Student: The target is a bacterial quercetin 2,3-dioxygenase C-terminal cupin domain-containing protein, possibly just one domain of it: MSNAVVINLREVREIDARVFLSGPLGRIRLPQFEPGQQETLIAEDQEHTLFIVRGNGTAVTGSTTVPLRAGVALTLPLGSSVTVEAGDEGLELFIASLTTPQTAGAAR

The binder is an antibody Fv, numbered sequentially along each chain: VH: EVTLKESGPALVKPTQTLTLTCTFSGFSASTDDMQVGWIRQPPGKALEWLANIYYDNDKKYNPSLKNRLTISKDTSKNQVVLTMTNMDPVDTATYYCARRRYNQLAVWGQGTMVTVSS VL: DIQMTQSPSSLSASVGDRVTITCLASEDIQVFLAWYQQKPGKAPKLLIYAASRLYSGVPSRFSGSGSGTDYTLTISSLQPEDFATYYCQQQYSLPLTFGGGTKVEIK

Computed backbone of the complex, before any changes:
Amino acid sequence: MSNAVVINLREVREIDARVFLSGPLGRIRLPQFEPGQQETLIAEDQEHTLFIVRGNGTAVTGSTTVPLRAGVALTLPLGSSVTVEAGDEGLELFIASLTTPQTAGAAR
Amino acid sequence: EVTLKESGPALVKPTQTLTLTCTFSGFSASTDDMQVGWIRQPPGKALEWLANIYYDNDKKYNPSLKNRLTISKDTSKNQVVLTMTNMDPVDTATYYCARRRYNQLAVWGQGTMVTVSS
Amino acid sequence: DIQMTQSPSSLSASVGDRVTITCLASEDIQVFLAWYQQKPGKAPKLLIYAASRLYSGVPSRFSGSGSGTDYTLTISSLQPEDFATYYCQQQYSLPLTFGGGTKVEIK
Repeated sequence: MSNAVVINLREVREIDARVFLSGPLGRIRLPQFEPGQQETLIAEDQEHTLFIVRGNGTAVTGSTTVPLRAGVALTLPLGSSVTVEAGDEGLELFIASLTTPQTAGAAR
Repeated sequence: EVTLKESGPALVKPTQTLTLTCTFSGFSASTDDMQVGWIRQPPGKALEWLANIYYDNDKKYNPSLKNRLTISKDTSKNQVVLTMTNMDPVDTATYYCARRRYNQLAVWGQGTMVTVSS
Repeated sequence: DIQMTQSPSSLSASVGDRVTITCLASEDIQVFLAWYQQKPGKAPKLLIYAASRLYSGVPSRFSGSGSGTDYTLTISSLQPEDFATYYCQQQYSLPLTFGGGTKVEIK
């Protein structure tokens, strides 16, 4: 009956949106970093969009360091990268990974 | 190729602490897709989920056992370790580690049988 | 906790039979359900995920269906290698829970 999918990412941590959707949206996840933890995201064959849900931290892209807090969004086009690091409050962020037109369906 | 293998003692006495190691290959403990879970199965009985660990070091435990379980990872060795305290004969089971992906337990280790008896 | 009730607990069938196994969830799990096959002395193998999606390498005689709380695994024409125990698992919320299993035996 209903086509909407409702799930708590804080519990299940990630889903593959391709199971439910036909567009370019693939993996969505909600990492929860403890203070001092970091991750480098690289947009090698998918682009990424990040949204800070809670906490604080920093993002380093190239030579630029940017503070992170709730409401901040970052976009990673192909070929870019960012290193995020959680501050004293930890860092919770939503990450969506998308197939680009160059990699979508054409060579499959 | 993804593979996982459980190791640990086959026999444990009541009240002792069980330590199990899951050694895996074909994915890294430091990648953004690492998720490993532990599941047990008493002889002739159903499967029971124990714990998960994720690449961001988040840990989830079965609440009925959370006071007895500790899960950790060693990224340099591609290992996940489960510790279970105060073992009892009812904890006799085959213990599996498995790679989780999108909440699926797609690849399982062969399992290791742990017997708890005097 | 979401309880998963499988039925039947066991069944006997002949090669070529259509086999149907039911899994009922105590709450709506929105198709976040997997099916596993387990043979004696072996680890479970994933058959179906997201209620209806066939895992890679699994024969097409296996199919899954359902939504909400009611889910079904169907084997359209039972083969000798299909005699095993089958488990469902909800993947919607923690703790992750399994059904009690359905043993499929030769008649």

Where does it sit?

Tutor: It covers a hydrophobic patch around target V5, I7, I15, V19 and F20, and a charged region around R13, E14, R27 and R29. All structures and outcomes here are computational predictions about the interface, not measurements.

Student: The first step is heavy-chain D32Y/Y54R. D32 forms salt bridges with target R27 and R29, and Y54 lies against target R13. What happens?

Tutor: The calculation strongly disfavors the pair and finds no reliable placement, so the starting design stays. Removing an acid and adding a positive charge among arginines may cause repulsion, though neither substitution is isolated.

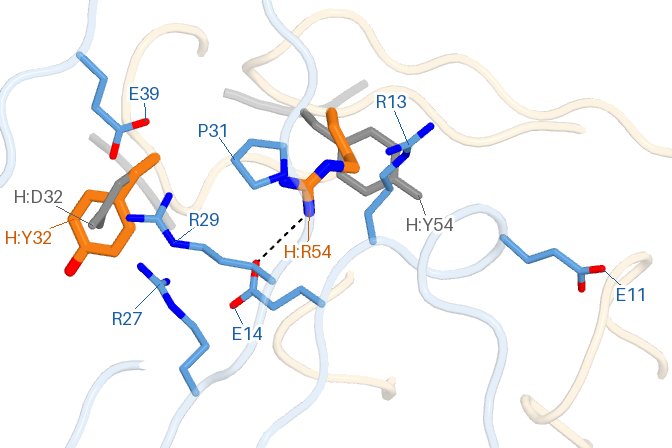
Heavy-chain D32Y/Y54R near target R13, R27 and R29, with old side chains gray, new ones orange and target residues blue. Here and below, any dashes link polar atoms that lie close in one sampled model; only those that persist from model to model count as bonds in the text.

Student: What about light-chain L96F? The leucine has no consistent contact.

Tutor: It is expected to enhance affinity and enters the parent sequence, our running best. The ring only grazes target E11, but heavy-chain R100 and light-chain S93 gain hydrogen bonds to the target, so it may help position its neighbors.

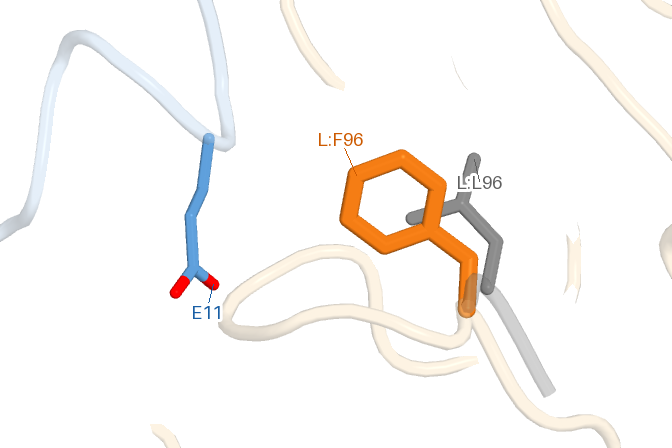
Light-chain L96F beside target E11.

Student: And heavy-chain Y102F? This CDR-H3 tyrosine touches target E14, I15, D16 and R27.

Tutor: Predicted binding is essentially unchanged, so tyrosine stays. Phenylalanine keeps the same contacts, suggesting that the hydroxyl adds little.

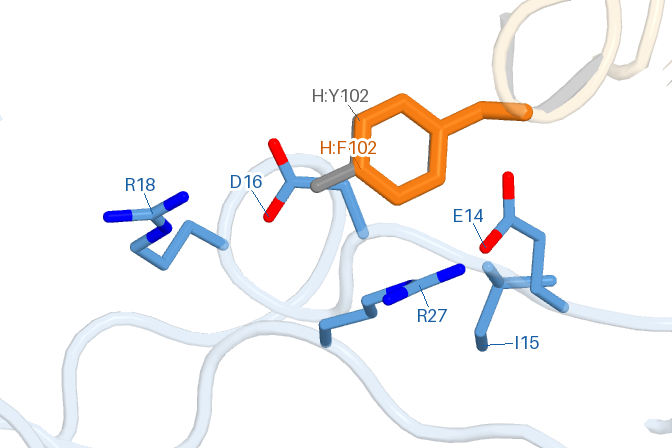
Heavy-chain Y102F with target E14, I15, D16 and R27.

Student: Heavy-chain K60, in CDR-H2, hydrogen-bonds to the backbone of target R10. What does K60L do?

Tutor: It is predicted to boost binding and is kept. The pose shifts, and leucine rests against target V12 and R13. A nonpolar side chain of this size probably suits the valine and the arginine's hydrocarbon stem better than another positive charge does.

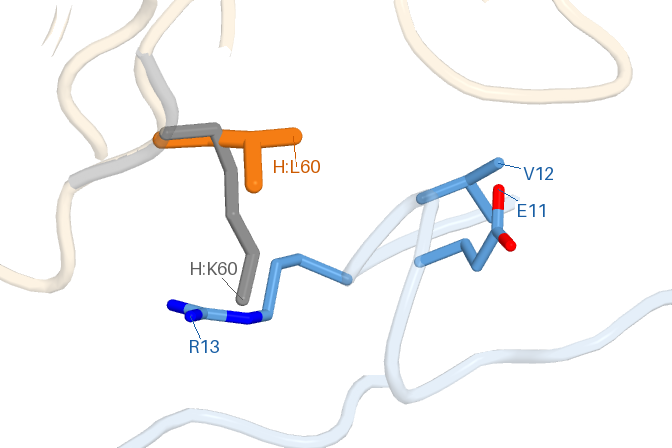
Heavy-chain K60L near target V12 and R13, with the old binder overlaid on the new pose.

Student: How about heavy-chain D58W? The aspartate pairs with target R13, touches P31 and hydrogen-bonds to the Q32 backbone.

Tutor: That variant is less likely to bind, by the model, and is dropped. Tryptophan contacts target R13 and Q32 in a shifted pose, but its bulk apparently cannot replace the salt bridge and hydrogen bond.

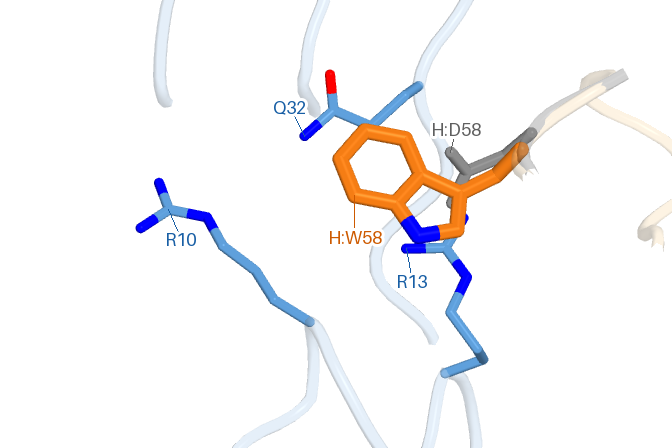
Heavy-chain D58W near target R13 and Q32, with the old binder overlaid on the new pose.

Student: Next is heavy-chain T31S/Y54F. T31 brushes target E44, while Y54 lies against target R13 and E14.

Tutor: The calculation favors this, and both join the parent sequence. Serine hydrogen-bonds to target D45, and phenylalanine keeps the ring's contacts while adding target R29. Either could account for the gain.

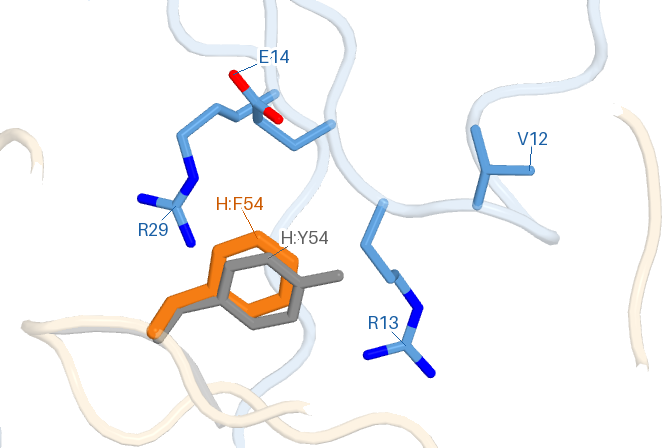
Heavy-chain Y54F with target R13, E14 and R29.

Student: What about heavy-chain F54K with light-chain A50W? F54 has those contacts, and A50 just reaches target V19.

Tutor: Together they are expected to reduce affinity sharply, so neither stays. Lysine forms a salt bridge with target E14, and tryptophan covers target I15, V19 and F20. Replacing a ring with a positive charge near arginines may outweigh those gains, or the tryptophan may disturb the fit.

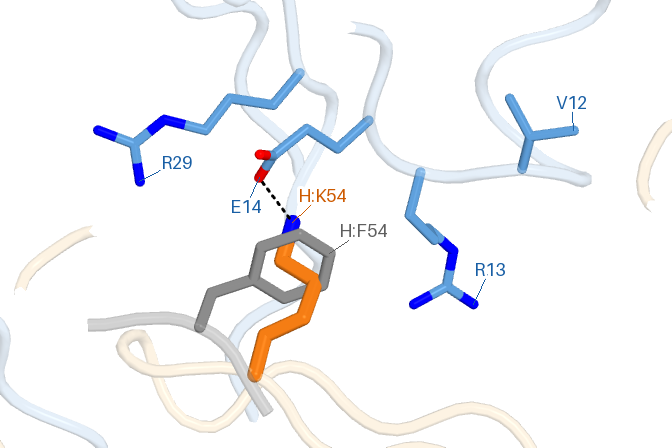
Heavy-chain F54K with target R13, E14 and R29.

Student: And heavy-chain D58E/N103R? D58 still meets target R13, P31 and Q32, while N103 touches target I15 and D16, bonding to the latter's backbone.

Tutor: This is predicted to diminish binding greatly and is discarded. No dependable pose emerges, so contacts cannot explain it. Both positions might need short side chains.

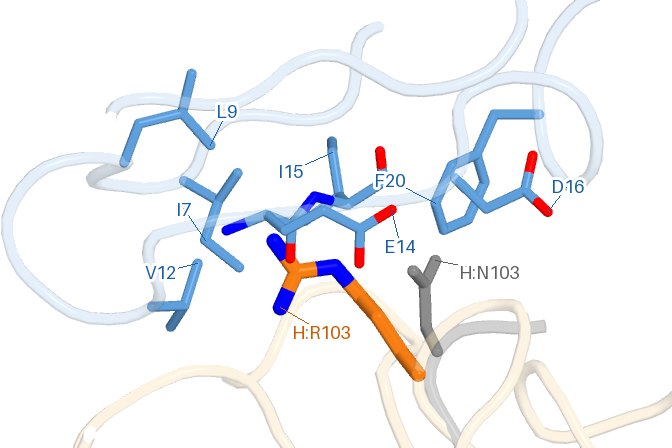
Heavy-chain N103R overlaid on the earlier pose, near target E14, I15 and D16.

Student: Take heavy-chain L60F with light-chain R53Y. L60 rests on target V12 and R13, and R53 touches target V19 and bonds to its backbone.

Tutor: By the model, that is far less likely to bind, and the parent sequence stands. Tyrosine preserves the V19 contacts, but the pose moves and phenylalanine only skims target R10. I suspect the ring fits poorly where leucine sat.

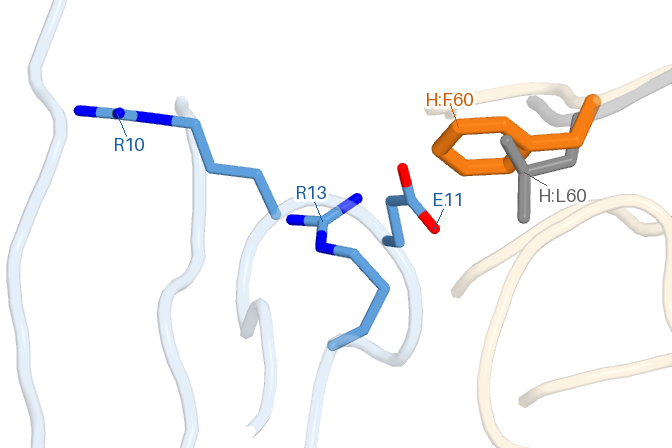
Heavy-chain L60F near target R10, E11 and R13, with the old binder overlaid on the new pose.

Student: What of heavy-chain Q35H/Y55I? Q35 hydrogen-bonds to target E14, and Y55 lightly touches target R29, T40, L41, I42 and H48.

Tutor: The pair is expected to enhance affinity and is carried forward. Histidine lies against target E14 and R27, isoleucine grazes target R29, and heavy-chain R100 gains a bond to the E14 backbone. Heavy-chain D32 loses contacts with target E44 and D45. Trimming a loosely engaged ring may let the loops settle.

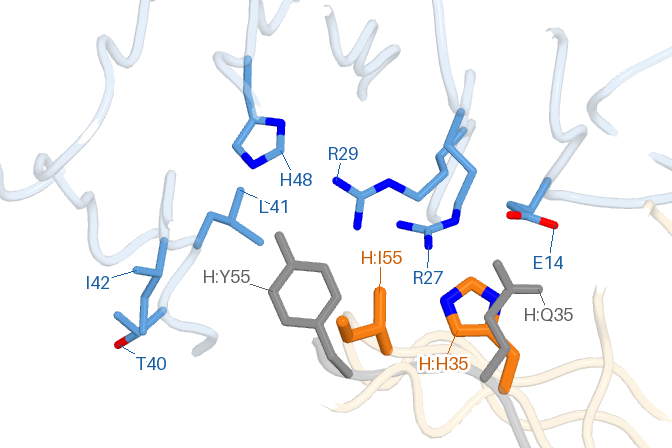
Heavy-chain Q35H/Y55I with target E14, R27 and R29.

Student: Heavy-chain N57 hydrogen-bonds to target E39 and, through its backbone, to target Q37. How does N57Y fare?

Tutor: It is disfavored by the calculation, so asparagine remains. Tyrosine loses both bonds and hardly reaches E39, probably because it is too large for that polar arrangement.

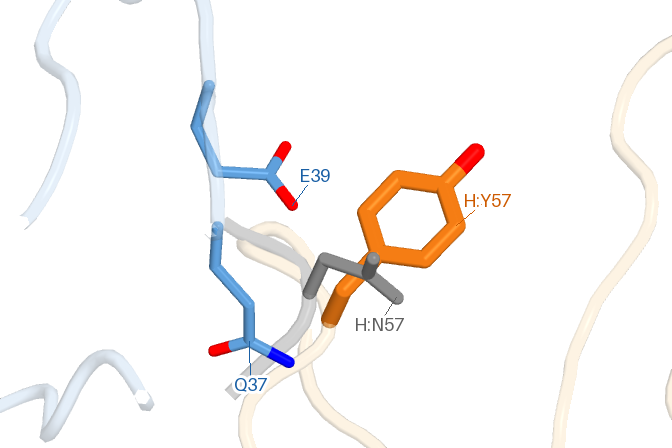
Heavy-chain N57Y beside target Q37 and E39.

Student: Then heavy-chain N103D with light-chain F96L? N103 still meets target I15 and D16, and F96 now leans on target V12.

Tutor: They are predicted to diminish binding and are left out. Aspartate keeps those contacts and pairs with target R27, but sits near the like charge of target E14. Leucine loses V12. Since phenylalanine was favored there on its own, the reversion plausibly contributes.

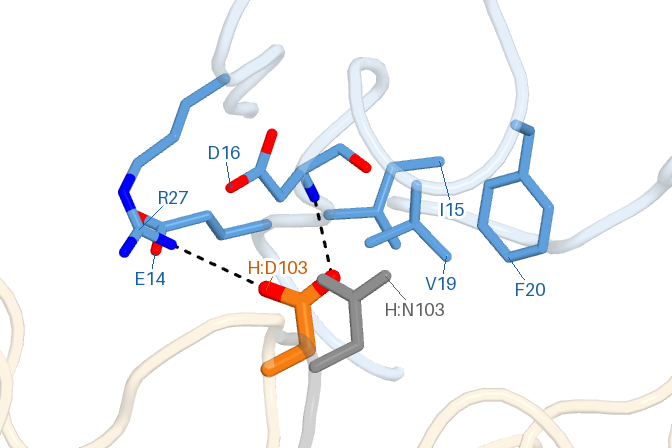
Heavy-chain N103D with target E14, I15, D16 and R27.

Student: And light-chain L94N? The leucine's backbone hydrogen-bonds to target E11.

Tutor: Expected affinity holds about level, and leucine stays. The bond persists, presumably because it doesn't depend on the side chain.

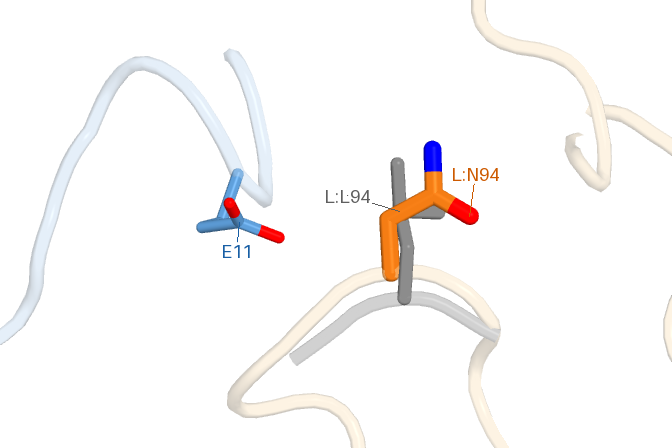
Light-chain L94N beside target E11.

Student: What about heavy-chain L60F/Y102F? L60 contacts target V12 and R13, while Y102 now lies on target V19.

Tutor: The calculation heavily disfavors it, and it is set aside without a credible pose. Y102F alone was neutral earlier, and both variants containing L60F fare badly, which points toward position 60.

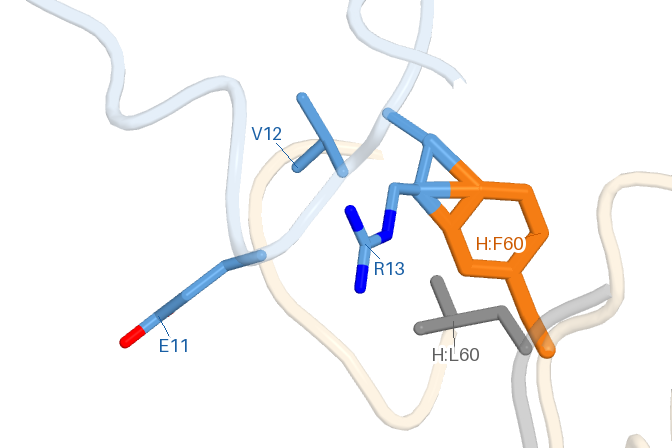
Heavy-chain L60F with target E11, V12 and R13.

Student: Consider light-chain Y92R/S93D. Y92 rests on target I7, and S93 hydrogen-bonds to target E11.

Tutor: This is expected to reduce affinity and isn't kept. Arginine retains I7 and bonds to the target V6 backbone, but aspartate loses the E11 bond, perhaps because the acids repel.

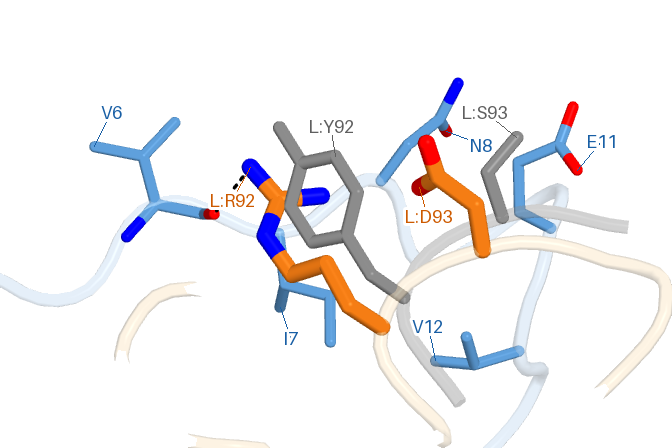
Light-chain Y92R/S93D with target V6, I7 and E11.

Student: How about light-chain Y92M/L94H, where the old residues meet target I7 and E11, respectively?

Tutor: The calculation has no clear preference, so the parent sequence stands. Methionine covers I7, and histidine touches and hydrogen-bonds to E11. Both positions seem tolerant.

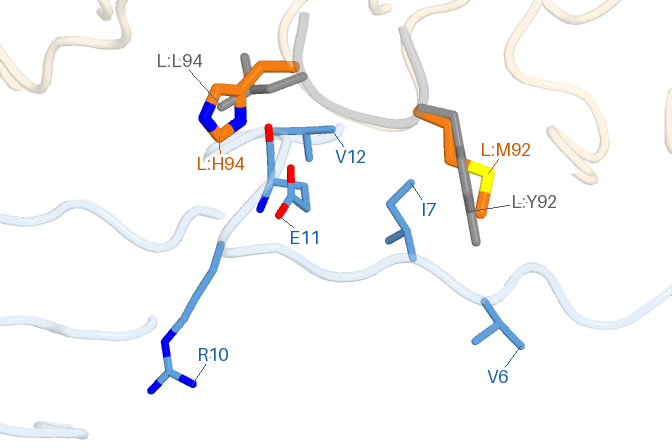
Light-chain Y92M/L94H with target I7 and E11.

Student: And heavy-chain H35Q, reverting the histidine that lies against target E14 and R27?

Tutor: Predicted binding scarcely moves, and histidine is retained. Glutamine regains its bond to E14. This suggests that Y55I supplied most of the earlier pair's benefit.

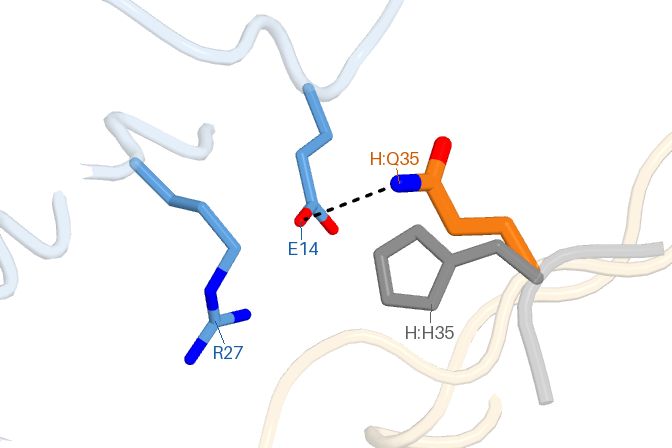
Heavy-chain H35Q with target E14 and R27.

Student: Which design comes out best?

Tutor: The one with heavy-chain T31S/Q35H/Y54F/Y55I/K60L and light-chain L96F, which is predicted to be far more likely to bind than the start: VH: EVTLKESGPALVKPTQTLTLTCTFSGFSASSDDMHVGWIRQPPGKALEWLANIFIDNDKLYNPSLKNRLTISKDTSKNQVVLTMTNMDPVDTATYYCARRRYNQLAVWGQGTMVTVSS VL: DIQMTQSPSSLSASVGDRVTITCLASEDIQVFLAWYQQKPGKAPKLLIYAASRLYSGVPSRFSGSGSGTDYTLTISSLQPEDFATYYCQQQYSLPFTFGGGTKVEIK

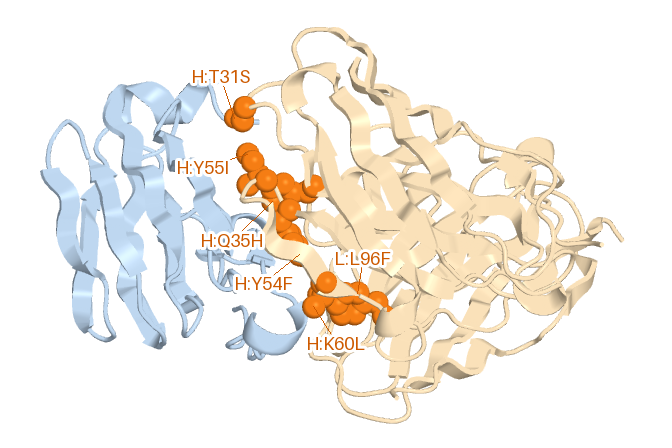
The final complex, with the target pale blue, the binder pale orange and side chains that differ from the start as orange spheres.

Student: So what does this target want?

Tutor: The predictions favor a closely fitted heavy-chain CDR-H2: an aromatic ring at 54, aspartates at 56 and 58 facing target R29 and R13, a small polar residue at 57, leucine at 60, and probably isoleucine at 55. Heavy-chain R100 and N103 hold target E14 through D16. Light-chain F32 covers the hydrophobic patch, F96 meets target V12, and S93 bonds to target E11.

Heavy-chain 35 and 102 and light-chain 92 and 94 tolerate some variation. The predictions disfavor bulky rings at heavy-chain 57 and 58. On evidence from paired substitutions only, they also argue against phenylalanine at heavy-chain 60, positive charge at heavy-chain 54 and an acid at light-chain 93.